# Mutating a minibinder against a stress-response A/B barrel protein

An arginine on a strand lies beside an otherwise mostly helical site on the target, a stress-response A/B barrel domain-containing protein from Rubrobacteraceae. The binder is a helical minibinder of 72 residues. All structures and binding outcomes here are computer predictions, not measurements.

Target sequence: MKVGFQRREIHMVDHLVFFAVREDASPEEVRDLLDSIRNLKDEVPGTVDLSVGEDFSGRSGDYTHALFARFEDAAGLQTYMEHPAHLTVVGKLEATTSGRIVADYEF

Starting binder: QPKRFKSVDEAFEANKDRAREVARENGPYGARYAAAYVMYLYMKSLGKSSREFMDYLRENPELLEEVARKLQ

In silico complex, binder last:
Amino acid sequence: MKVGFQRREIHMVDHLVFFAVREDASPEEVRDLLDSIRNLKDEVPGTVDLSVGEDFSGRSGDYTHALFARFEDAAGLQTYMEHPAHLTVVGKLEATTSGRIVADYEF
Amino acid sequence: QPKRFKSVDEAFEANKDRAREVARENGPYGARYAAAYVMYLYMKSLGKSSREFMDYLRENPELLEEVARKLQ
Repeated sequence: MKVGFQRREIHMVDHLVFFAVREDASPEEVRDLLDSIRNLKDEVPGTVDLSVGEDFSGRSGDYTHALFARFEDAAGLQTYMEHPAHLTVVGKLEATTSGRIVADYEF
Repeated sequence: QPKRFKSVDEAFEANKDRAREVARENGPYGARYAAAYVMYLYMKSLGKSSREFMDYLRENPELLEEVARKLQ
């Protein structure tokens, strides 16, 4: 009788961030922030896809922008969160935004 | 003209209430994010570029941990 094997499923991870750019942030600061976010795909290994943009739906409440990132697995998300390129973005986000909401999910 | 900080410690003292909010708002990464934010304000006050700040973080992991400990 063959013993069944159990394989740990590898789940991809999506990271969603809605953030509220402050009214007093300059257009240059916002452009610099968005450029730094877009560069994360190339700077951080294991990032499958990444995009960021200004909401145009009119349904995002106080949040002005959304960021989407996709990772191969939870280790990829952890690498991203700890990476100096991402910490640079964190610094810029905290300097230019009044709040954000984050969702991480596996699929 | 924006105020220039003389050290990370000066940037921390000037911004610690906001940094503590950042720490509380960011779950398991909170203290590390708040430390990165303080170090970002320091480097920005010196007119440093994004590349220079990223290099600064990469070169000073112990300082990042030290600042993060103040925010726990």

Each candidate mutates the best design so far and is compared with it. Mutations are carried forward only where stated.

## 1. R51Y

R51Y is disfavored by the calculation. On binder helix 3, the arginine only grazes target E43, and the tyrosine finds no lasting partner. Losing a weak charge attraction may account for the difference.

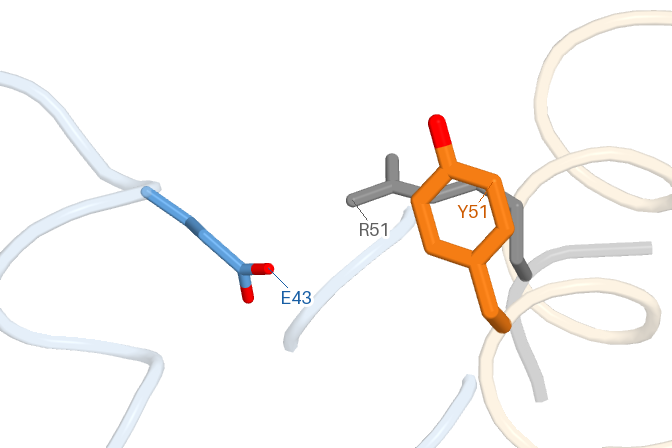
R51Y beside target E43, with the old side chain gray, the new one orange and target residues blue. Dashes in these pictures mark polar contacts in a single prediction; the description keeps to bonds found in a majority of the models.

## 2. Y40I

Y40I is predicted to destabilize the complex greatly. The helix 2 tyrosine lies across target G91, K92 and A95, whereas isoleucine meets target T88 instead. Binder Y37 also loses target A95. Glycine leaves a helix surface open, which probably suits a flat ring better than a short, branched side chain.

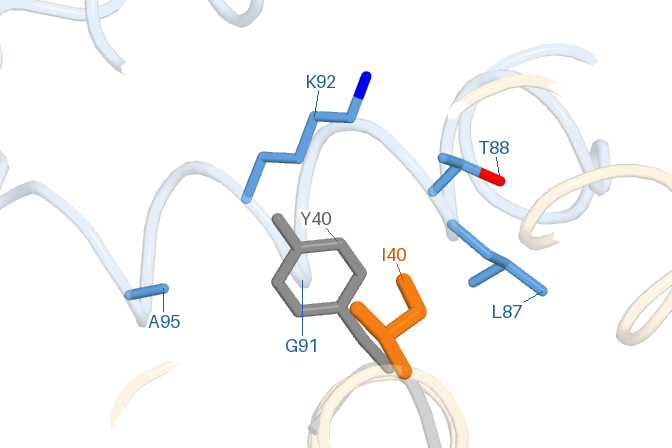
Y40I with target T88, G91, K92 and A95.

## 3. M54R

With M54R, predicted binding is essentially unchanged. This helix 3 position trades packing against target P84 and A85 for a salt bridge to target E43. Together with contact shifts elsewhere, the gains and losses seem to cancel.

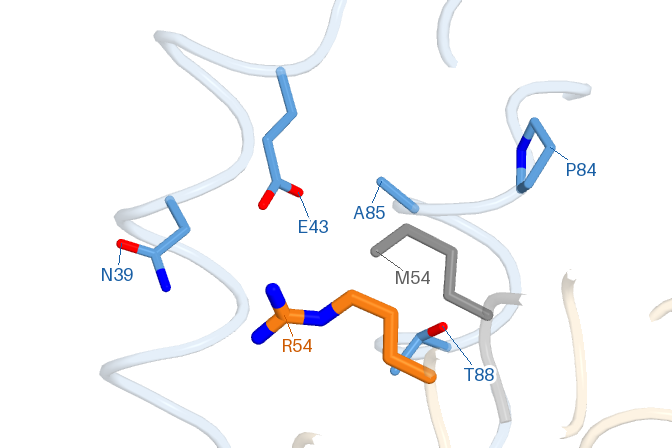
M54R near target E43, P84 and A85.

## 4. Y33D

Y33D is predicted to boost binding greatly and is carried forward. The helix 2 tyrosine rests against target H86, L87 and V90. Aspartate keeps the V90 contact and forms a salt bridge with target R100, which loses its hydrogen bond to binder N26. The new charge pair apparently outweighs both the lost packing and the nearby negative charge of target E94.

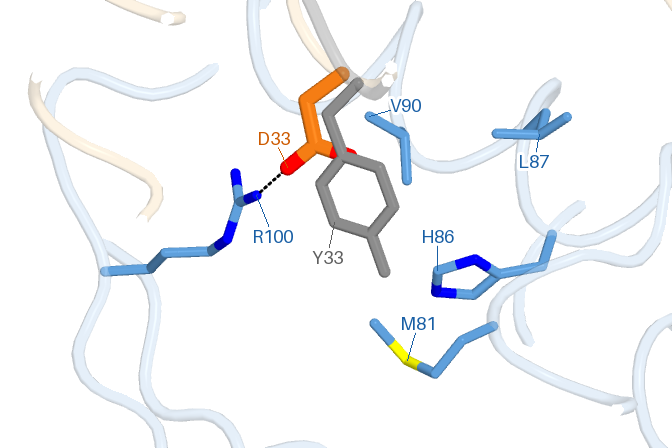
Y33D among target H86, L87, V90 and R100.

## 5. D33W and F53R

Together, D33W and F53R make a far poorer predicted binder. They remove the salt bridge to target R100 and the helix 3 ring that sits against target T88. The binder cannot be placed reliably, so the new contacts and each mutation's share are unknown.

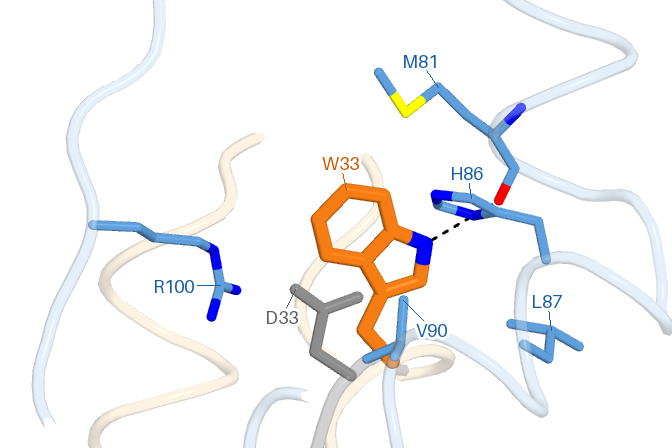
D33W with target H86, L87, V90 and R100.

## 6. R18M and Y37F

The calculation disfavors R18M with Y37F. On helix 1, methionine gives up the arginine's salt bridge to target E94. On helix 2, phenylalanine covers target E94 and A95 as tyrosine does. The lost bridge is the likelier cause, although neither mutation is tested alone.

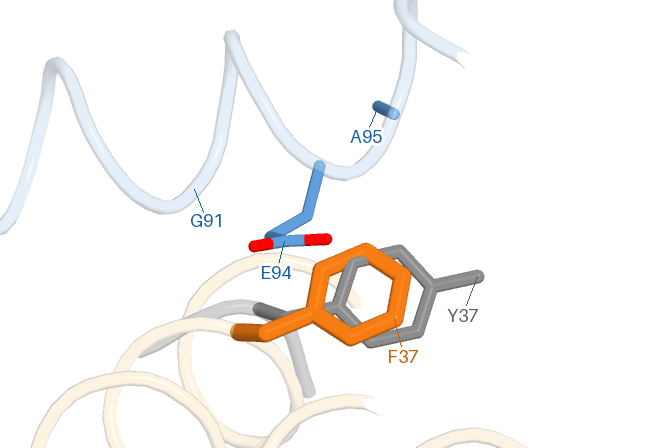
Y37F beside target G91, E94 and A95.

## 7. Y40F and K44R

Y40F with K44R, both on helix 2, leaves predicted binding about level. Phenylalanine preserves the packing over target G91, K92 and A95, suggesting that the ring matters more than its hydroxyl. The lysine's salt bridge to target E29 fades to a glancing contact with arginine.

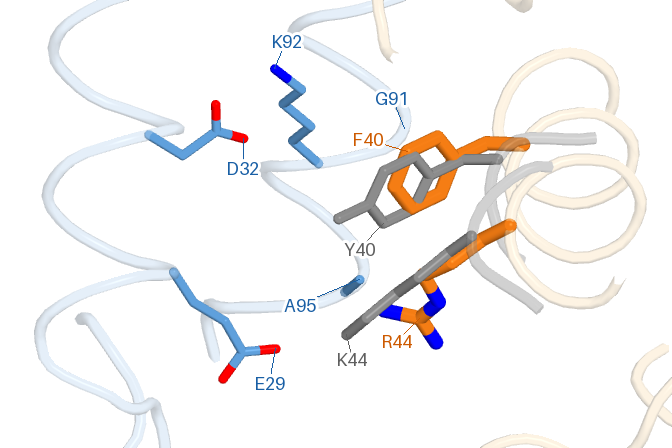
Y40F and K44R with target E29, G91, K92 and A95.

## 8. D33G and R58K

D33G plus R58K is predicted to diminish binding sharply. Glycine cannot pair with target R100, hardly reaches target L87 and V90, and may loosen helix 2. On helix 3, lysine retains the arginine's contact with target P84, so suspicion falls mainly on D33G.

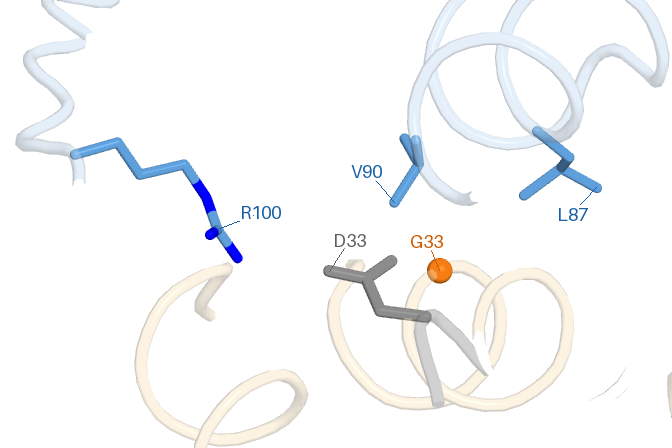
D33G near target L87, V90 and R100.

## 9. V22A and Y40F

The pair V22A and Y40F is strongly disfavored by the calculation. Valine on helix 1 leans on target E94, which alanine scarcely reaches. Phenylalanine keeps target G91 and K92 but loses A95. Because candidate 7 tolerates Y40F, the smaller residue at binder position 22 is the more plausible cause.

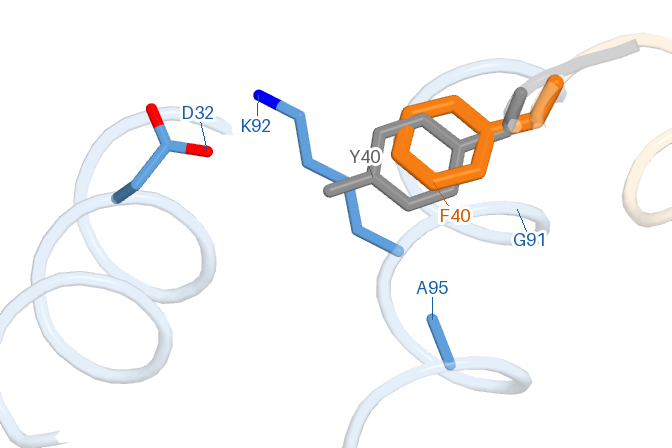
Y40F with target G91, K92 and A95.

## 10. D33P and Y37P

Introducing D33P and Y37P is predicted to destabilize the complex severely. The salt bridge to target R100 and the ring over target E94 and A95 are both removed, and no dependable binding arrangement emerges. Proline lacks a backbone amide hydrogen, so the pair probably also distorts helix 2.

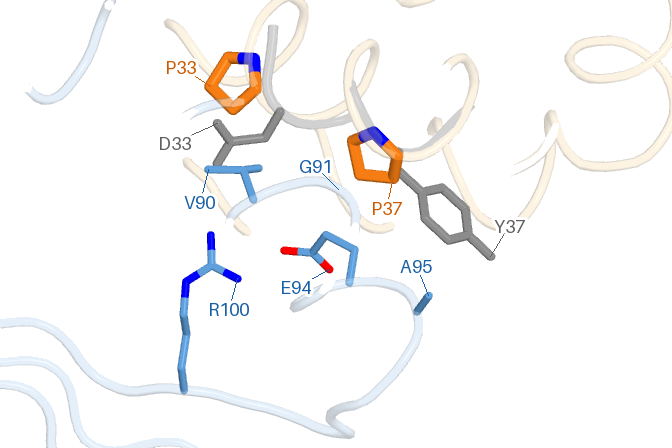
D33P and Y37P, overlaid on the earlier design's pose, with target V90, E94, A95 and R100.

## 11. R32H

R32H gives a poorer predicted binder. The helix 2 arginine lies against target L87, while histidine makes no persistent contact. The long hydrocarbon portion of arginine probably supplies reach that histidine lacks.

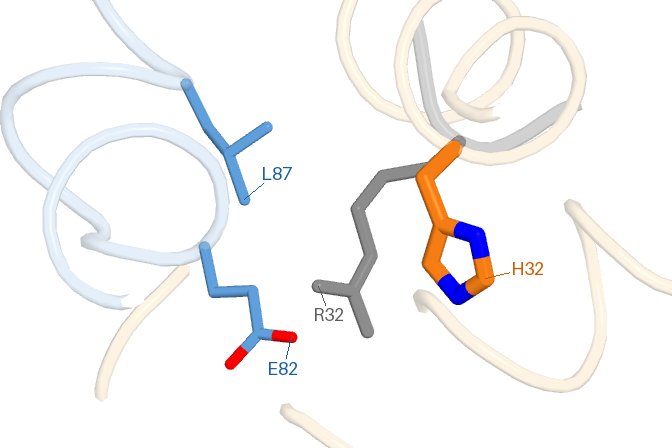
R32H near target E82 and L87.

## 12. R32Y and D33R

The calculation heavily disfavors R32Y with D33R. Tyrosine loses the contact with target L87. The new arginine forms a salt bridge with target E94 but brings positive charge close to target R100. Both mutations may contribute, and pairing with E94 appears not to compensate.

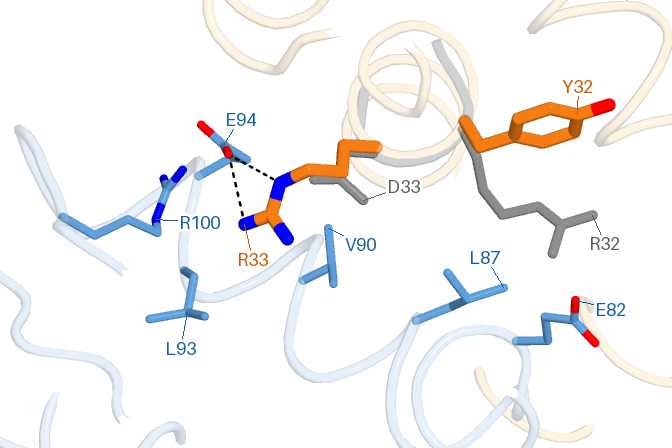
R32Y and D33R with target L87, V90, E94 and R100.

## 13. Y40V

Y40V is a much poorer predicted binder. Of the target patch formed by G91, K92 and A95, valine reaches only G91. As with isoleucine, a branched side chain seems unable to replace the broad ring.

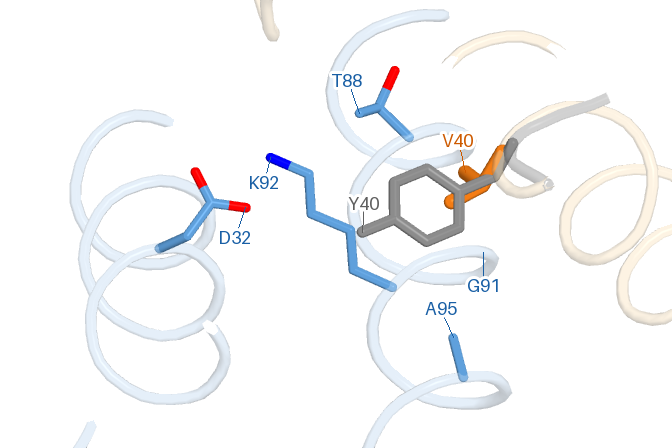
Y40V beside target G91, K92 and A95.

## 14. Y29F and Y40F

Combining Y29F and Y40F is predicted to diminish binding. Binder loop position 29 still touches target M81, while binder F40 loses target A95. Binder S50 also loses a hydrogen bond to target D32. Given candidate 7, the Y29 hydroxyl may matter, but the contacts do not show why.

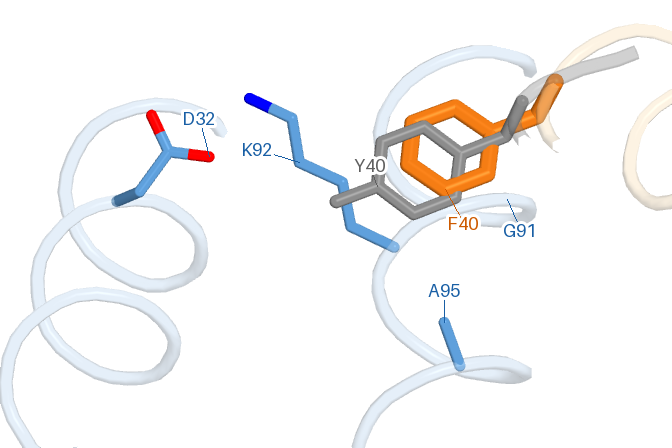
Y40F near target D32, G91, K92 and A95.

## 15. V22I and M54T

V22I with M54T is favored by the calculation, and both are carried forward. Isoleucine maintains the contact with target E94 using a larger side chain. Threonine retains methionine's packing against target P84 and A85 and adds a hydrogen bond to target T88. Either mutation could supply the gain.

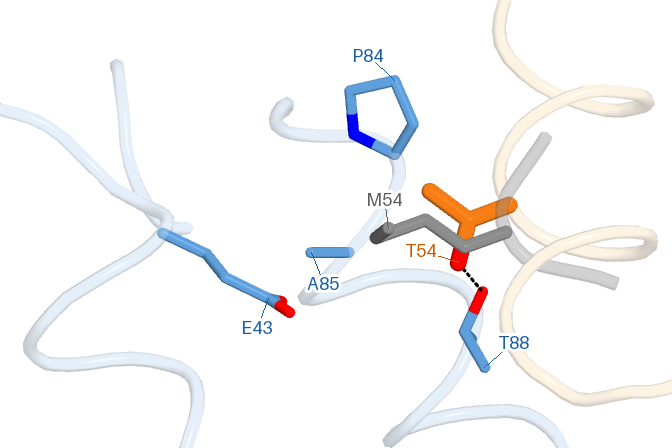
M54T with target P84, A85 and T88.

## 16. D33Y and T54E

D33Y and T54E together are predicted to destabilize the complex greatly. Tyrosine returns to target H86, L87 and V90 at the expense of the R100 salt bridge, reversing candidate 4. Glutamate loses threonine's hydrogen bond to target T88 and approaches the like charge of target E43, possibly adding to the penalty.

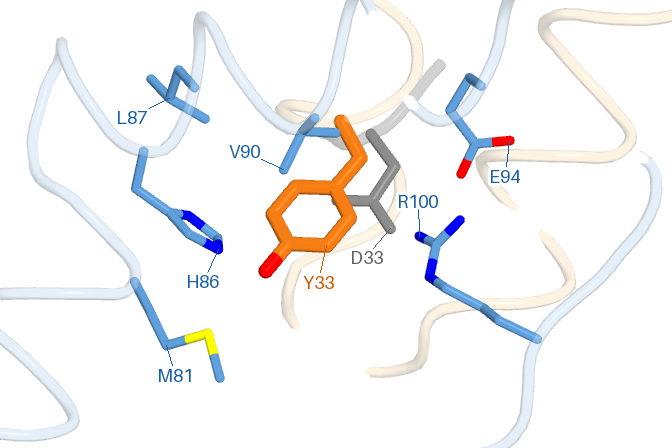
D33Y among target H86, L87, V90 and R100.

## 17. S50D and L64F

S50D plus L64F is predicted to stabilize the complex, and both are kept. On helix 3, aspartate replaces serine's hydrogen bond to target K92 with a salt bridge. It also hydrogen-bonds to target S36 and touches target T88, although the negative target D32 is close. On helix 4, phenylalanine settles against target L87, which leucine only skims. These gains seem to outweigh the lost contacts of binder R32 and K44, but the credit cannot be divided.

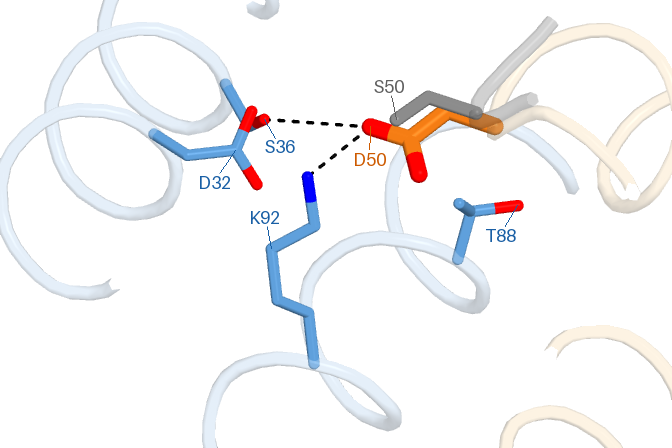
S50D with target D32, S36, T88 and K92.

## The final design

Candidate 17 is the best overall. It carries V22I, Y33D, S50D, M54T and L64F, has a confidently modelled interface, and is a far better predicted binder than the starting design.

Final binder: QPKRFKSVDEAFEANKDRAREIARENGPYGARDAAAYVMYLYMKSLGKSDREFTDYLRENPELFEEVARKLQ

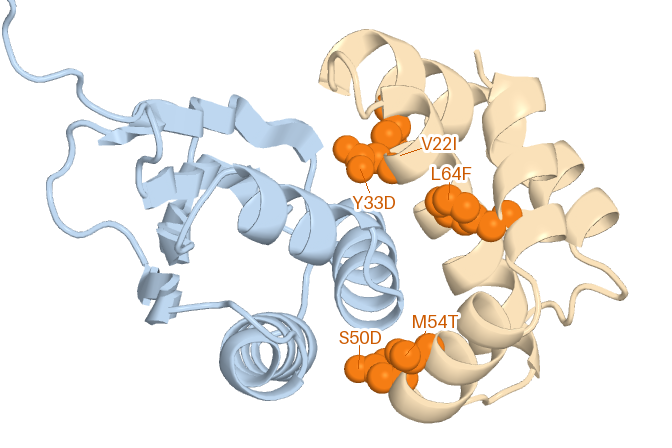
The final complex, with the target pale blue, the binder pale orange and side chains that differ from the start as orange spheres.

## What this target wants from a binder

The predictions most clearly favor two features on binder helix 2: aspartate at position 33, paired with target R100, and an aromatic ring at position 40, spanning target G91, K92 and A95.

Evidence for the surrounding positions comes mostly from paired mutations and is less certain. Around target E94, the predictions favor binder R18 and a branched hydrophobic residue at position 22. They also favor designs with aspartate at 50 facing target K92 and S36, threonine at 54 hydrogen-bonding to target T88, and phenylalanine at 64 against target L87.

The predictions disfavor short, branched side chains at binder position 40, the single mutations R32H and R51Y, and every tested design that replaces D33, including the one with prolines in helix 2. A new salt bridge does not guarantee a predicted gain, as candidates 3 and 12 show. Its value appears to depend on the neighboring charges and on the contacts it displaces.